The target was a STAS domain-containing protein.

Target sequence: MEIPTIRMRLLAEAPSRLWMAAGGTLGVTTQRQLRQWLHDHAEDGYRKFFLDLRELRCADGALAGELCALFPRIADARFHLIGAPDRIRDCVIGDERFTLHTAPDTAWWQWAHGS

Starting nanobody, numbered sequentially like the target: QVQLVESGGGSVQAGGSLRLSCVASGDTSSISAVGWFRQAPGKEREGVAALFRRDGSTYYADSVKGRFTVSLDNAKNTVYLQMNSLKPEDTALYYCAAATFIDYDGGPLGPETYWGQGTQVTVSA

In silico complex, binder last:
Amino acid sequence: MEIPTIRMRLLAEAPSRLWMAAGGTLGVTTQRQLRQWLHDHAEDGYRKFFLDLRELRCADGALAGELCALFPRIADARFHLIGAPDRIRDCVIGDERFTLHTAPDTAWWQWAHGS
Amino acid sequence: QVQLVESGGGSVQAGGSLRLSCVASGDTSSISAVGWFRQAPGKEREGVAALFRRDGSTYYADSVKGRFTVSLDNAKNTVYLQMNSLKPEDTALYYCAAATFIDYDGGPLGPETYWGQGTQVTVSA
């Protein structure tokens, strides 16, 4: 019932790439907060986003269209999603900019590549 | 803290074989993934092979599939890269890498990557 909250922790960064963990609940306000966070970092020049979403869930009030709009629409951006909620995973299926991981170790392999 | 030391590099003619070793020391129980990377002069570093402790699965770059094999000897804390049917384009500085994800109260940690010093592999035509 209470207003959903979200935690966002930048855990690592390197030139043009970042690793962030998000936890808590996506509702109307917190979807906007996460969207803004991602867009701000894309505006700062980040292009590879490693997002640990294992502790994130979608509230009943979360809007499907807004969940699909979370991610910057930049052709050379790449998103590695770790443990994405089903509703987010559904939004990104078939989009070549996204790679879905069930665990952080396979995402680490892509992170360590450096490019 | 984890330290990685590679060995086994050298010069070999095309078609030959080499086995690289990477000895891990320090907090080796926290290692969740290990891998081999290589960097040729003037090129970006590329991933060659990985082994994930979670399920024992492996990954190979397309350019080395069927020729290279990564393996782990837990008793010796040593990661191997067996390289067969070597080609001149395999010439590079080869690095061992390891990842830790130390999770404590308060949620997941980001990746911590440890690198070896590299060992040179030179394959002549």

Every structure and outcome here was computed, and none was measured in a laboratory.

The first mutant combined S29F in CDR1 with Y104D in CDR3, where neither original residue had a steady hold on the target. Predicted affinity rose, and this became the parent, the design on which later mutants were built. Neither new residue made steady contact either, although the binder's Phe101 traded target Trp19 for Asp105 and its Pro111 reached target Ala12. Any benefit was probably indirect.

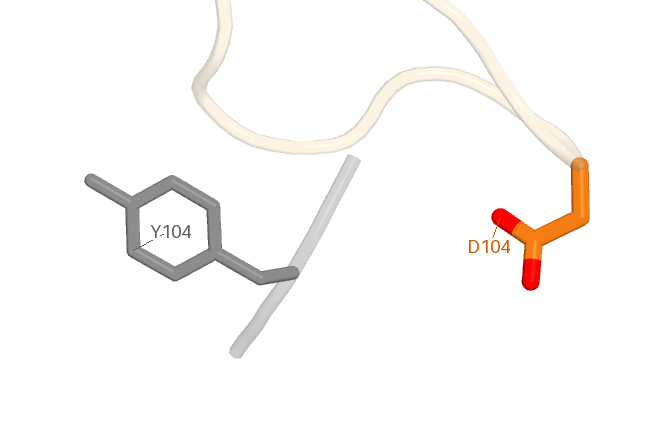
Y104D, with the old side chain gray and the new one orange; target residues, blue in these close-ups, are too distant to appear. Only one of the repeated predictions is pictured each time, with dashes for its possible hydrogen bonds; the description keeps to bonds found in a majority of the models.

F52W enlarged a CDR2 ring that lay against target Asp105, Thr106 and Trp109. The mutant was expected to be a weaker binder. Tryptophan kept those neighbors and added Trp108, but the binder's Arg54 lost target Ala103 and its Pro111 lost Ala12. The bulkier ring may have disturbed the surrounding fit.

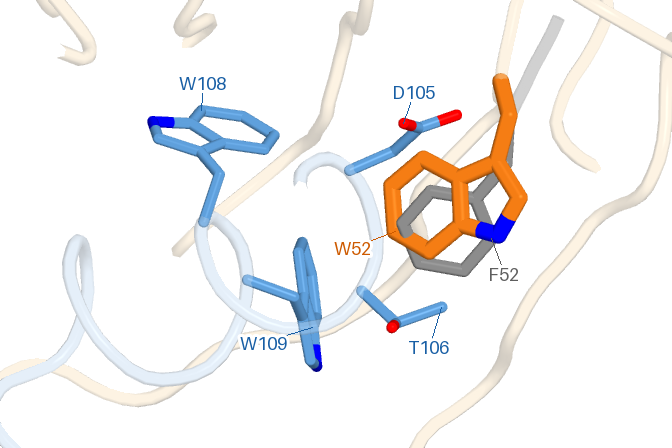
F52W beside target Asp105, Thr106, Trp108 and Trp109.

R54I and G110V came together. In CDR2, Arg54 had rested on target Ala103 and formed a salt bridge with Asp105, while CDR3's Gly110 grazed target Leu11. Predicted affinity fell sharply, and no reliable complex emerged. Losing the charge pair was a plausible cause, though the valine may have contributed.

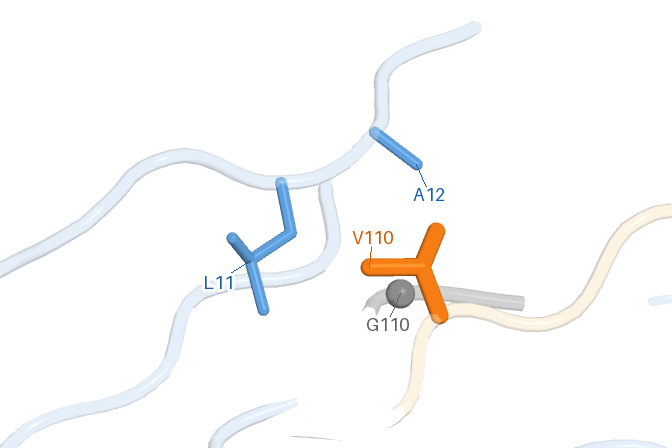
G110V near target Leu11 and Ala12.

G35S changed a CDR1 glycine that brushed target Trp108 and Trp109, and D105S a CDR3 aspartate with no steady partner. A much weaker binder was predicted, with no dependable placement on the target. Serine may have crowded the tryptophans, or the aspartate may have helped shape its loop.

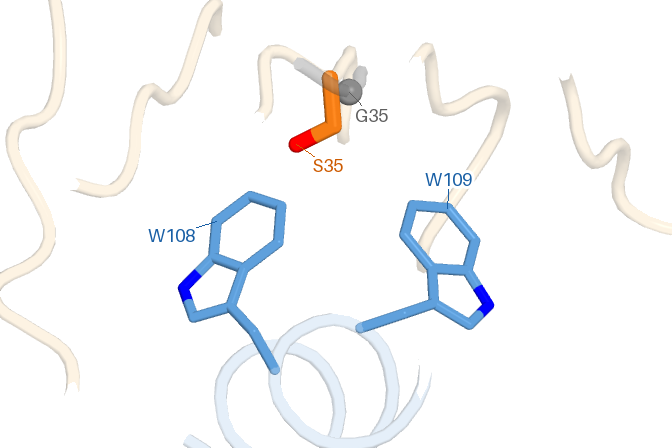
G35S beside target Trp108 and Trp109.

I102R put a charge at a CDR3 position that had no lasting target contact. Predicted affinity rose, and the replacement was carried forward. Arginine found no partner either, but the binder's Phe101 regained target Trp19. A change in how the loop sat might explain this, though direct contacts did not.

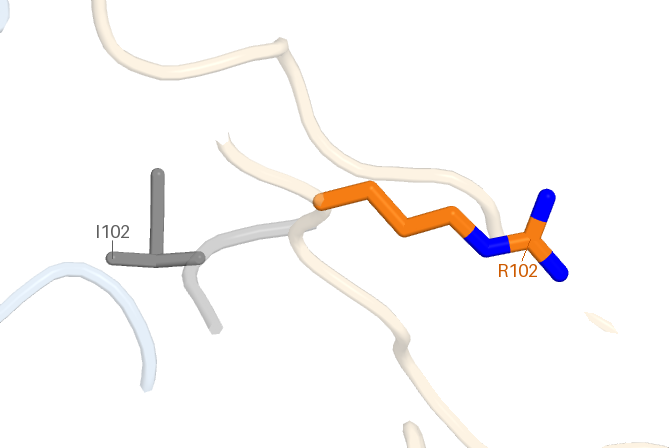
I102R, with no target residue close enough to draw.

G107D replaced a CDR3 glycine that lightly touched target Arg9 and Glu55. Here predicted affinity fell. The aspartate made no steady contact, even with Arg9, and its negative charge may have been unwelcome near Glu55.

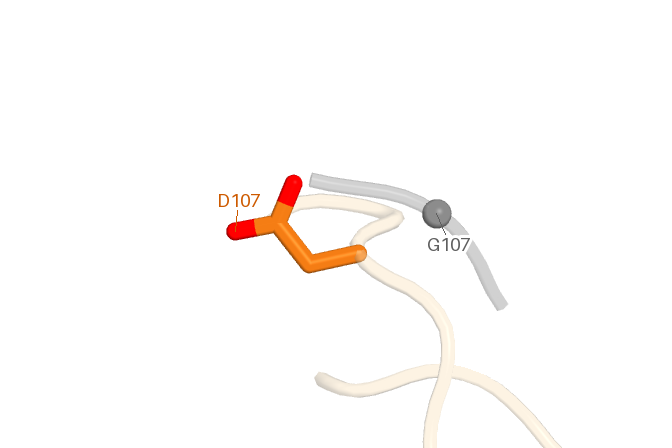
G107D, with no target residue within drawing range.

A99M lengthened a small CDR3 side chain nestled against target Trp108. The expected result was a far weaker binder. Methionine reached Trp19 as well, but the whole binder shifted, and framework residues Phe37 and Gly47 lost target His113. Apparently the extra length could not fit without displacing the rest of the interface.

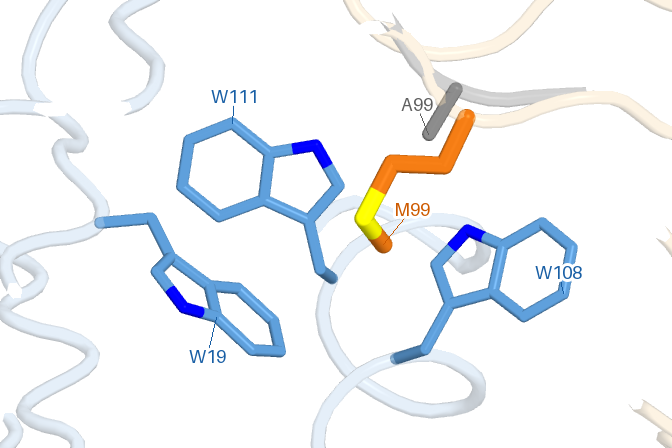
A99M among target Trp19, Trp108 and Trp111.

The next mutant carried G35V, A50I, F52S and F101V. Gly35 had skimmed target Trp108 and Trp109, Ala50 had met Trp109, Phe52 had covered Asp105, Thr106 and Trp109, and Phe101 had lain against Trp19, Pro104, Asp105 and Trp108. Predicted affinity dropped steeply, leaving no trustworthy structure of the complex. Enlarging small residues while removing aromatic rings probably spoiled the fit, but no single replacement could be blamed.

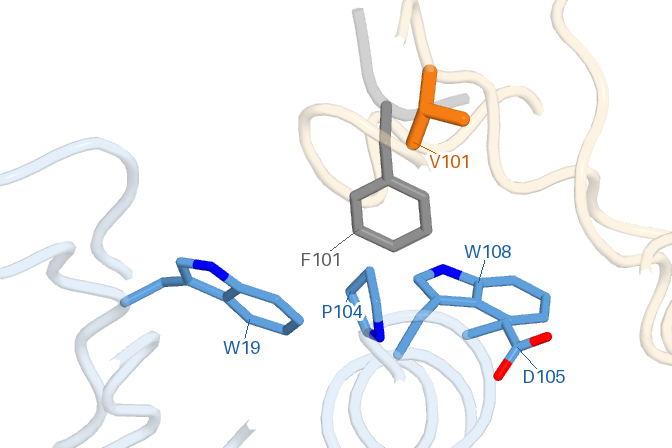
F101V with target Trp19, Pro104, Asp105 and Trp108.

P108G removed a CDR3 proline that contacted target Asp52 and Glu55 and had a backbone hydrogen bond to Arg9. Predicted affinity was essentially unchanged, and the parent stayed. Glycine only grazed target Arg9 and Leu11, suggesting that the proline's contacts were dispensable.

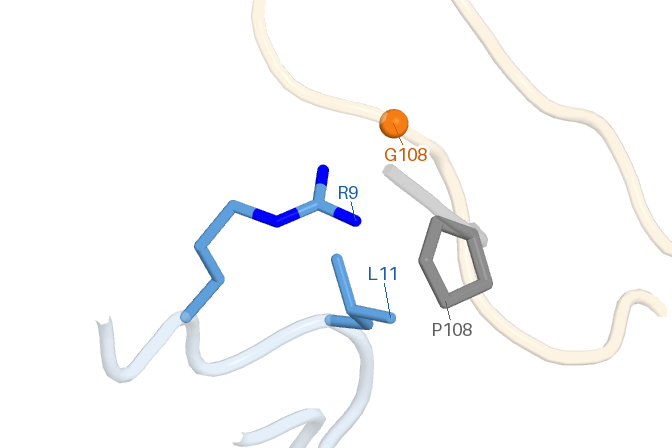
P108G near target Arg9 and Leu11.

P108G then returned alongside V34M, G107L and G110I. CDR1's Val34 had just reached target Trp108, Gly107 had brushed Arg9 and Glu55, and Gly110 had brushed Leu11 and Trp19. This mutant was expected to be a stronger binder and became the parent, with all four replacements.

Leu107 now spread across target Arg7, Met8, Arg9, Ala21, Ala22 and Glu55, with a backbone hydrogen bond to Arg9. The binder's Asp104 also gained a salt bridge to Arg9. Gly108 and Ile110 touched only lightly, and Met34 made no steady contact. Leucine covering the target's strands was an attractive explanation, but its contribution was not isolated.

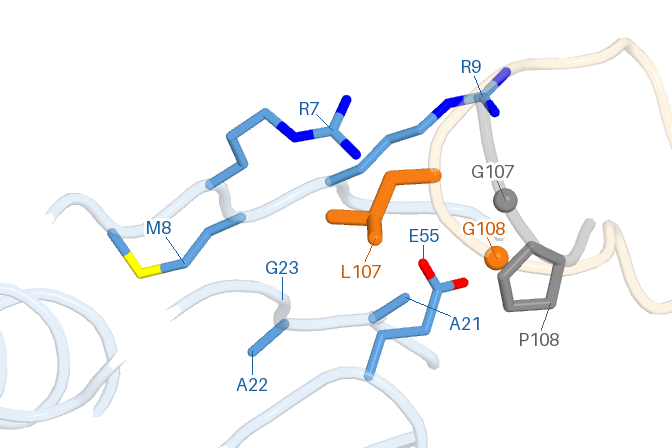
G107L and P108G by target Arg7, Met8, Arg9, Ala21, Ala22 and Glu55.

R53L, D104Y, L107G and I110G followed. CDR2's Arg53 had no steady partner, Asp104 and Leu107 held the contacts just described, and Ile110 skimmed target Arg9 and Leu11. Predicted affinity fell a long way. Leu53 stayed clear of the target, while Tyr104 hydrogen-bonded to target Arg9, Trp19 and Asp52, and Gly110 to the Leu11 backbone. These bonds seemingly could not make up for the lost salt bridge and leucine contacts.

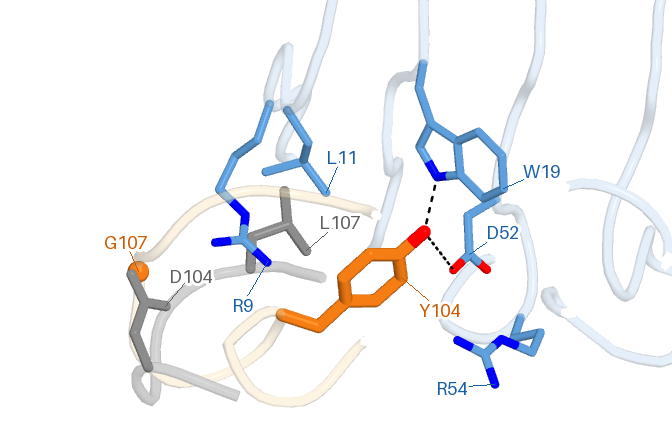
L107G and D104Y with target Arg9, Leu11, Trp19, Asp52 and Arg54.

A97N and I110V altered a CDR3 alanine set against target Trp108 and the isoleucine near Arg9 and Leu11. The mutant was expected to bind far more weakly and could not be placed with confidence. A larger, polar residue probably suited the tryptophan poorly, although Val110, never tried alone, remained a suspect.

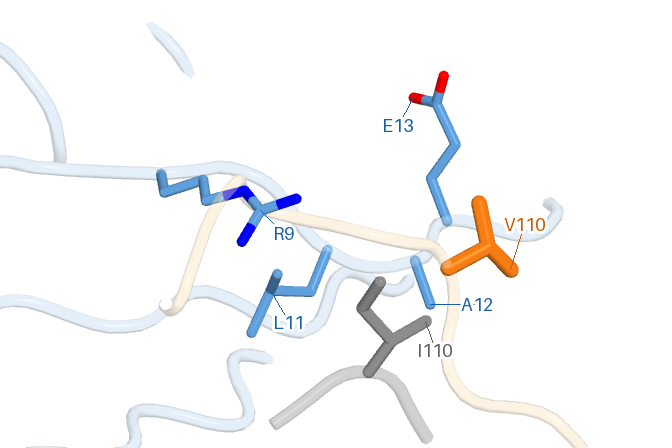
I110V near target Arg9, Leu11, Ala12 and Glu13.

F101D was paired with L107F, changing both the ring against target Trp19, Pro104, Asp105 and Trp108 and the leucine on the strands. There was a large fall in predicted affinity. Asp101 made no steady contact, while Phe107 gained target Gly23 and a backbone hydrogen bond to target Arg54 but lost Met8 and Arg9. Putting a negative charge by a largely hydrophobic patch and the target's Asp105 was likely costly, though the two effects were inseparable.

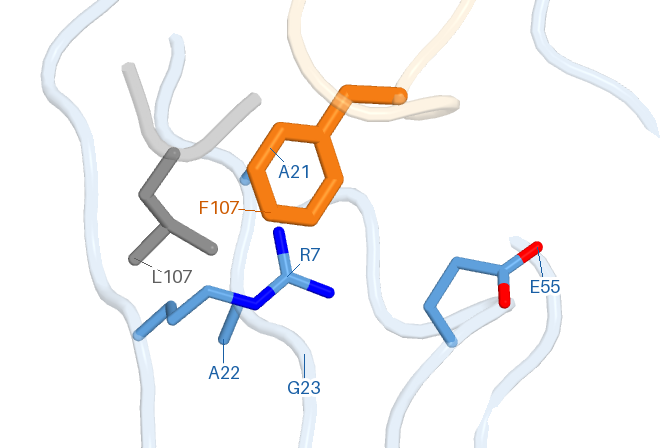
L107F against target Arg7, Ala21, Ala22, Gly23 and Glu55.

F101Y added a hydroxyl to that same ring, while L109M changed a CDR3 leucine in faint contact with target Leu11, Trp19, Asp52 and Arg54. A much weaker binder was expected. Met109 settled against target Trp19 and Pro104, Tyr101 kept only glancing contacts, and Leu107 lost its hydrogen bond to target Arg9. The two new side chains may have competed for one patch.

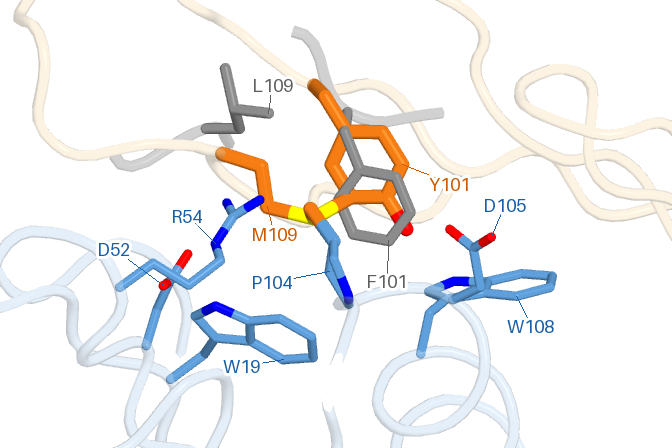
F101Y and L109M around target Trp19, Pro104, Asp105 and Trp108.

Y59N shortened a CDR2 residue that leaned on target Trp109. Predicted affinity held about level, and the replacement was not kept. Asparagine preserved the contact and added a hydrogen bond to Trp109, perhaps offsetting the loss of the ring.

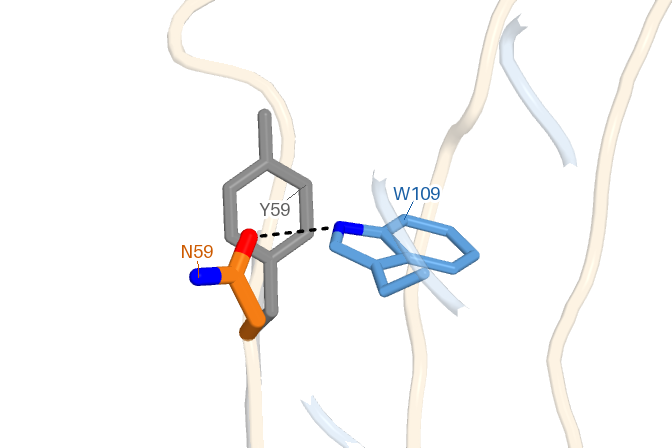
Y59N beside target Trp109.

I110Q made the residue skimming target Arg9 and Leu11 polar. Predicted affinity fell markedly. Glutamine lay against Leu11 and hydrogen-bonded to its backbone, but the binder's Leu107 lost both its side-chain contact and its hydrogen bond with Arg9. The new bond may have drawn the loop out of position.

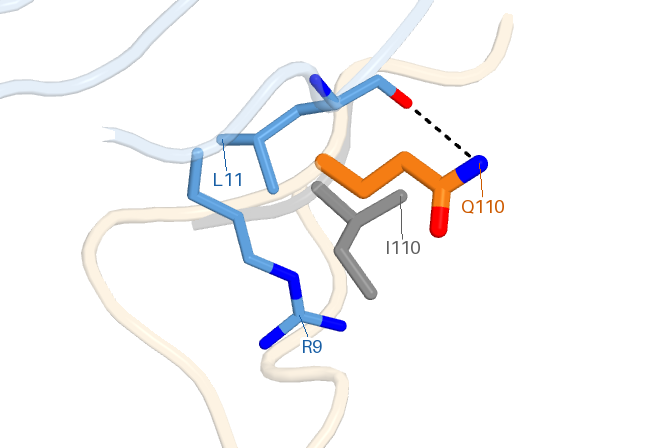
I110Q with target Arg9 and Leu11.

Another mutant joined R102V, at a position without steady contact, to D104F, L107G and I110G, whose parent residues all met target Arg9. It was expected to be a far weaker binder. Val102 found no partner, Phe104 contacted target Leu11, and the glycines made only fleeting contacts. The loop had probably lost much of its hold on the strands.

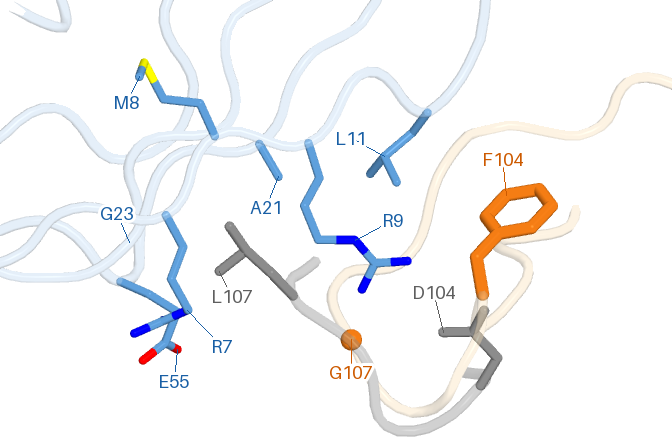
L107G and D104F near target Arg7, Arg9, Leu11, Ala21 and Glu55.

The best design overall carried S29F, V34M, I102R, Y104D, G107L, P108G and G110I. It had a confidently modelled interface and was expected to be a far stronger binder than the starting nanobody.

Final sequence: QVQLVESGGGSVQAGGSLRLSCVASGDTFSISAMGWFRQAPGKEREGVAALFRRDGSTYYADSVKGRFTVSLDNAKNTVYLQMNSLKPEDTALYYCAAATFRDDDGLGLIPETYWGQGTQVTVSA

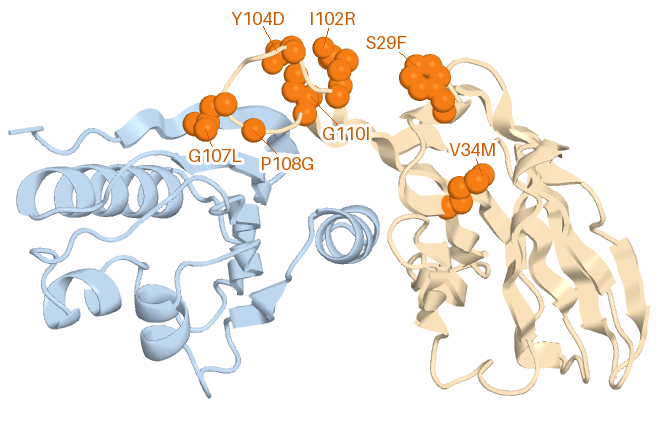
The final complex, with the target pale blue, the binder pale orange and the side chains changed from the start as orange spheres.

The predictions favored a close fit around the target's helical Trp108 and Trp109. That meant small binder residues at 33, 35, 50, 97 and 99, bordered by phenylalanines at 37, 52 and 101, with Thr113 hydrogen-bonding to Trp108 and the binder's Arg54 pairing with target Asp105. On the target's strands, they favored a CDR3 combining Asp104 opposite target Arg9, Leu107 across Ala21 and Ala22, and nonpolar Ile110 near Leu11. Binder positions 59 and 108 tolerated smaller residues, and Arg102 helped without steady contact.

The clearest things to avoid in the binder were extra bulk at 52 or 99, aspartate at 107 and glutamine at 110. The other preferences rested on combined replacements or modelled contacts and were less certain. Throughout, the predictions gave little reward for a new contact that came at the expense of established ones.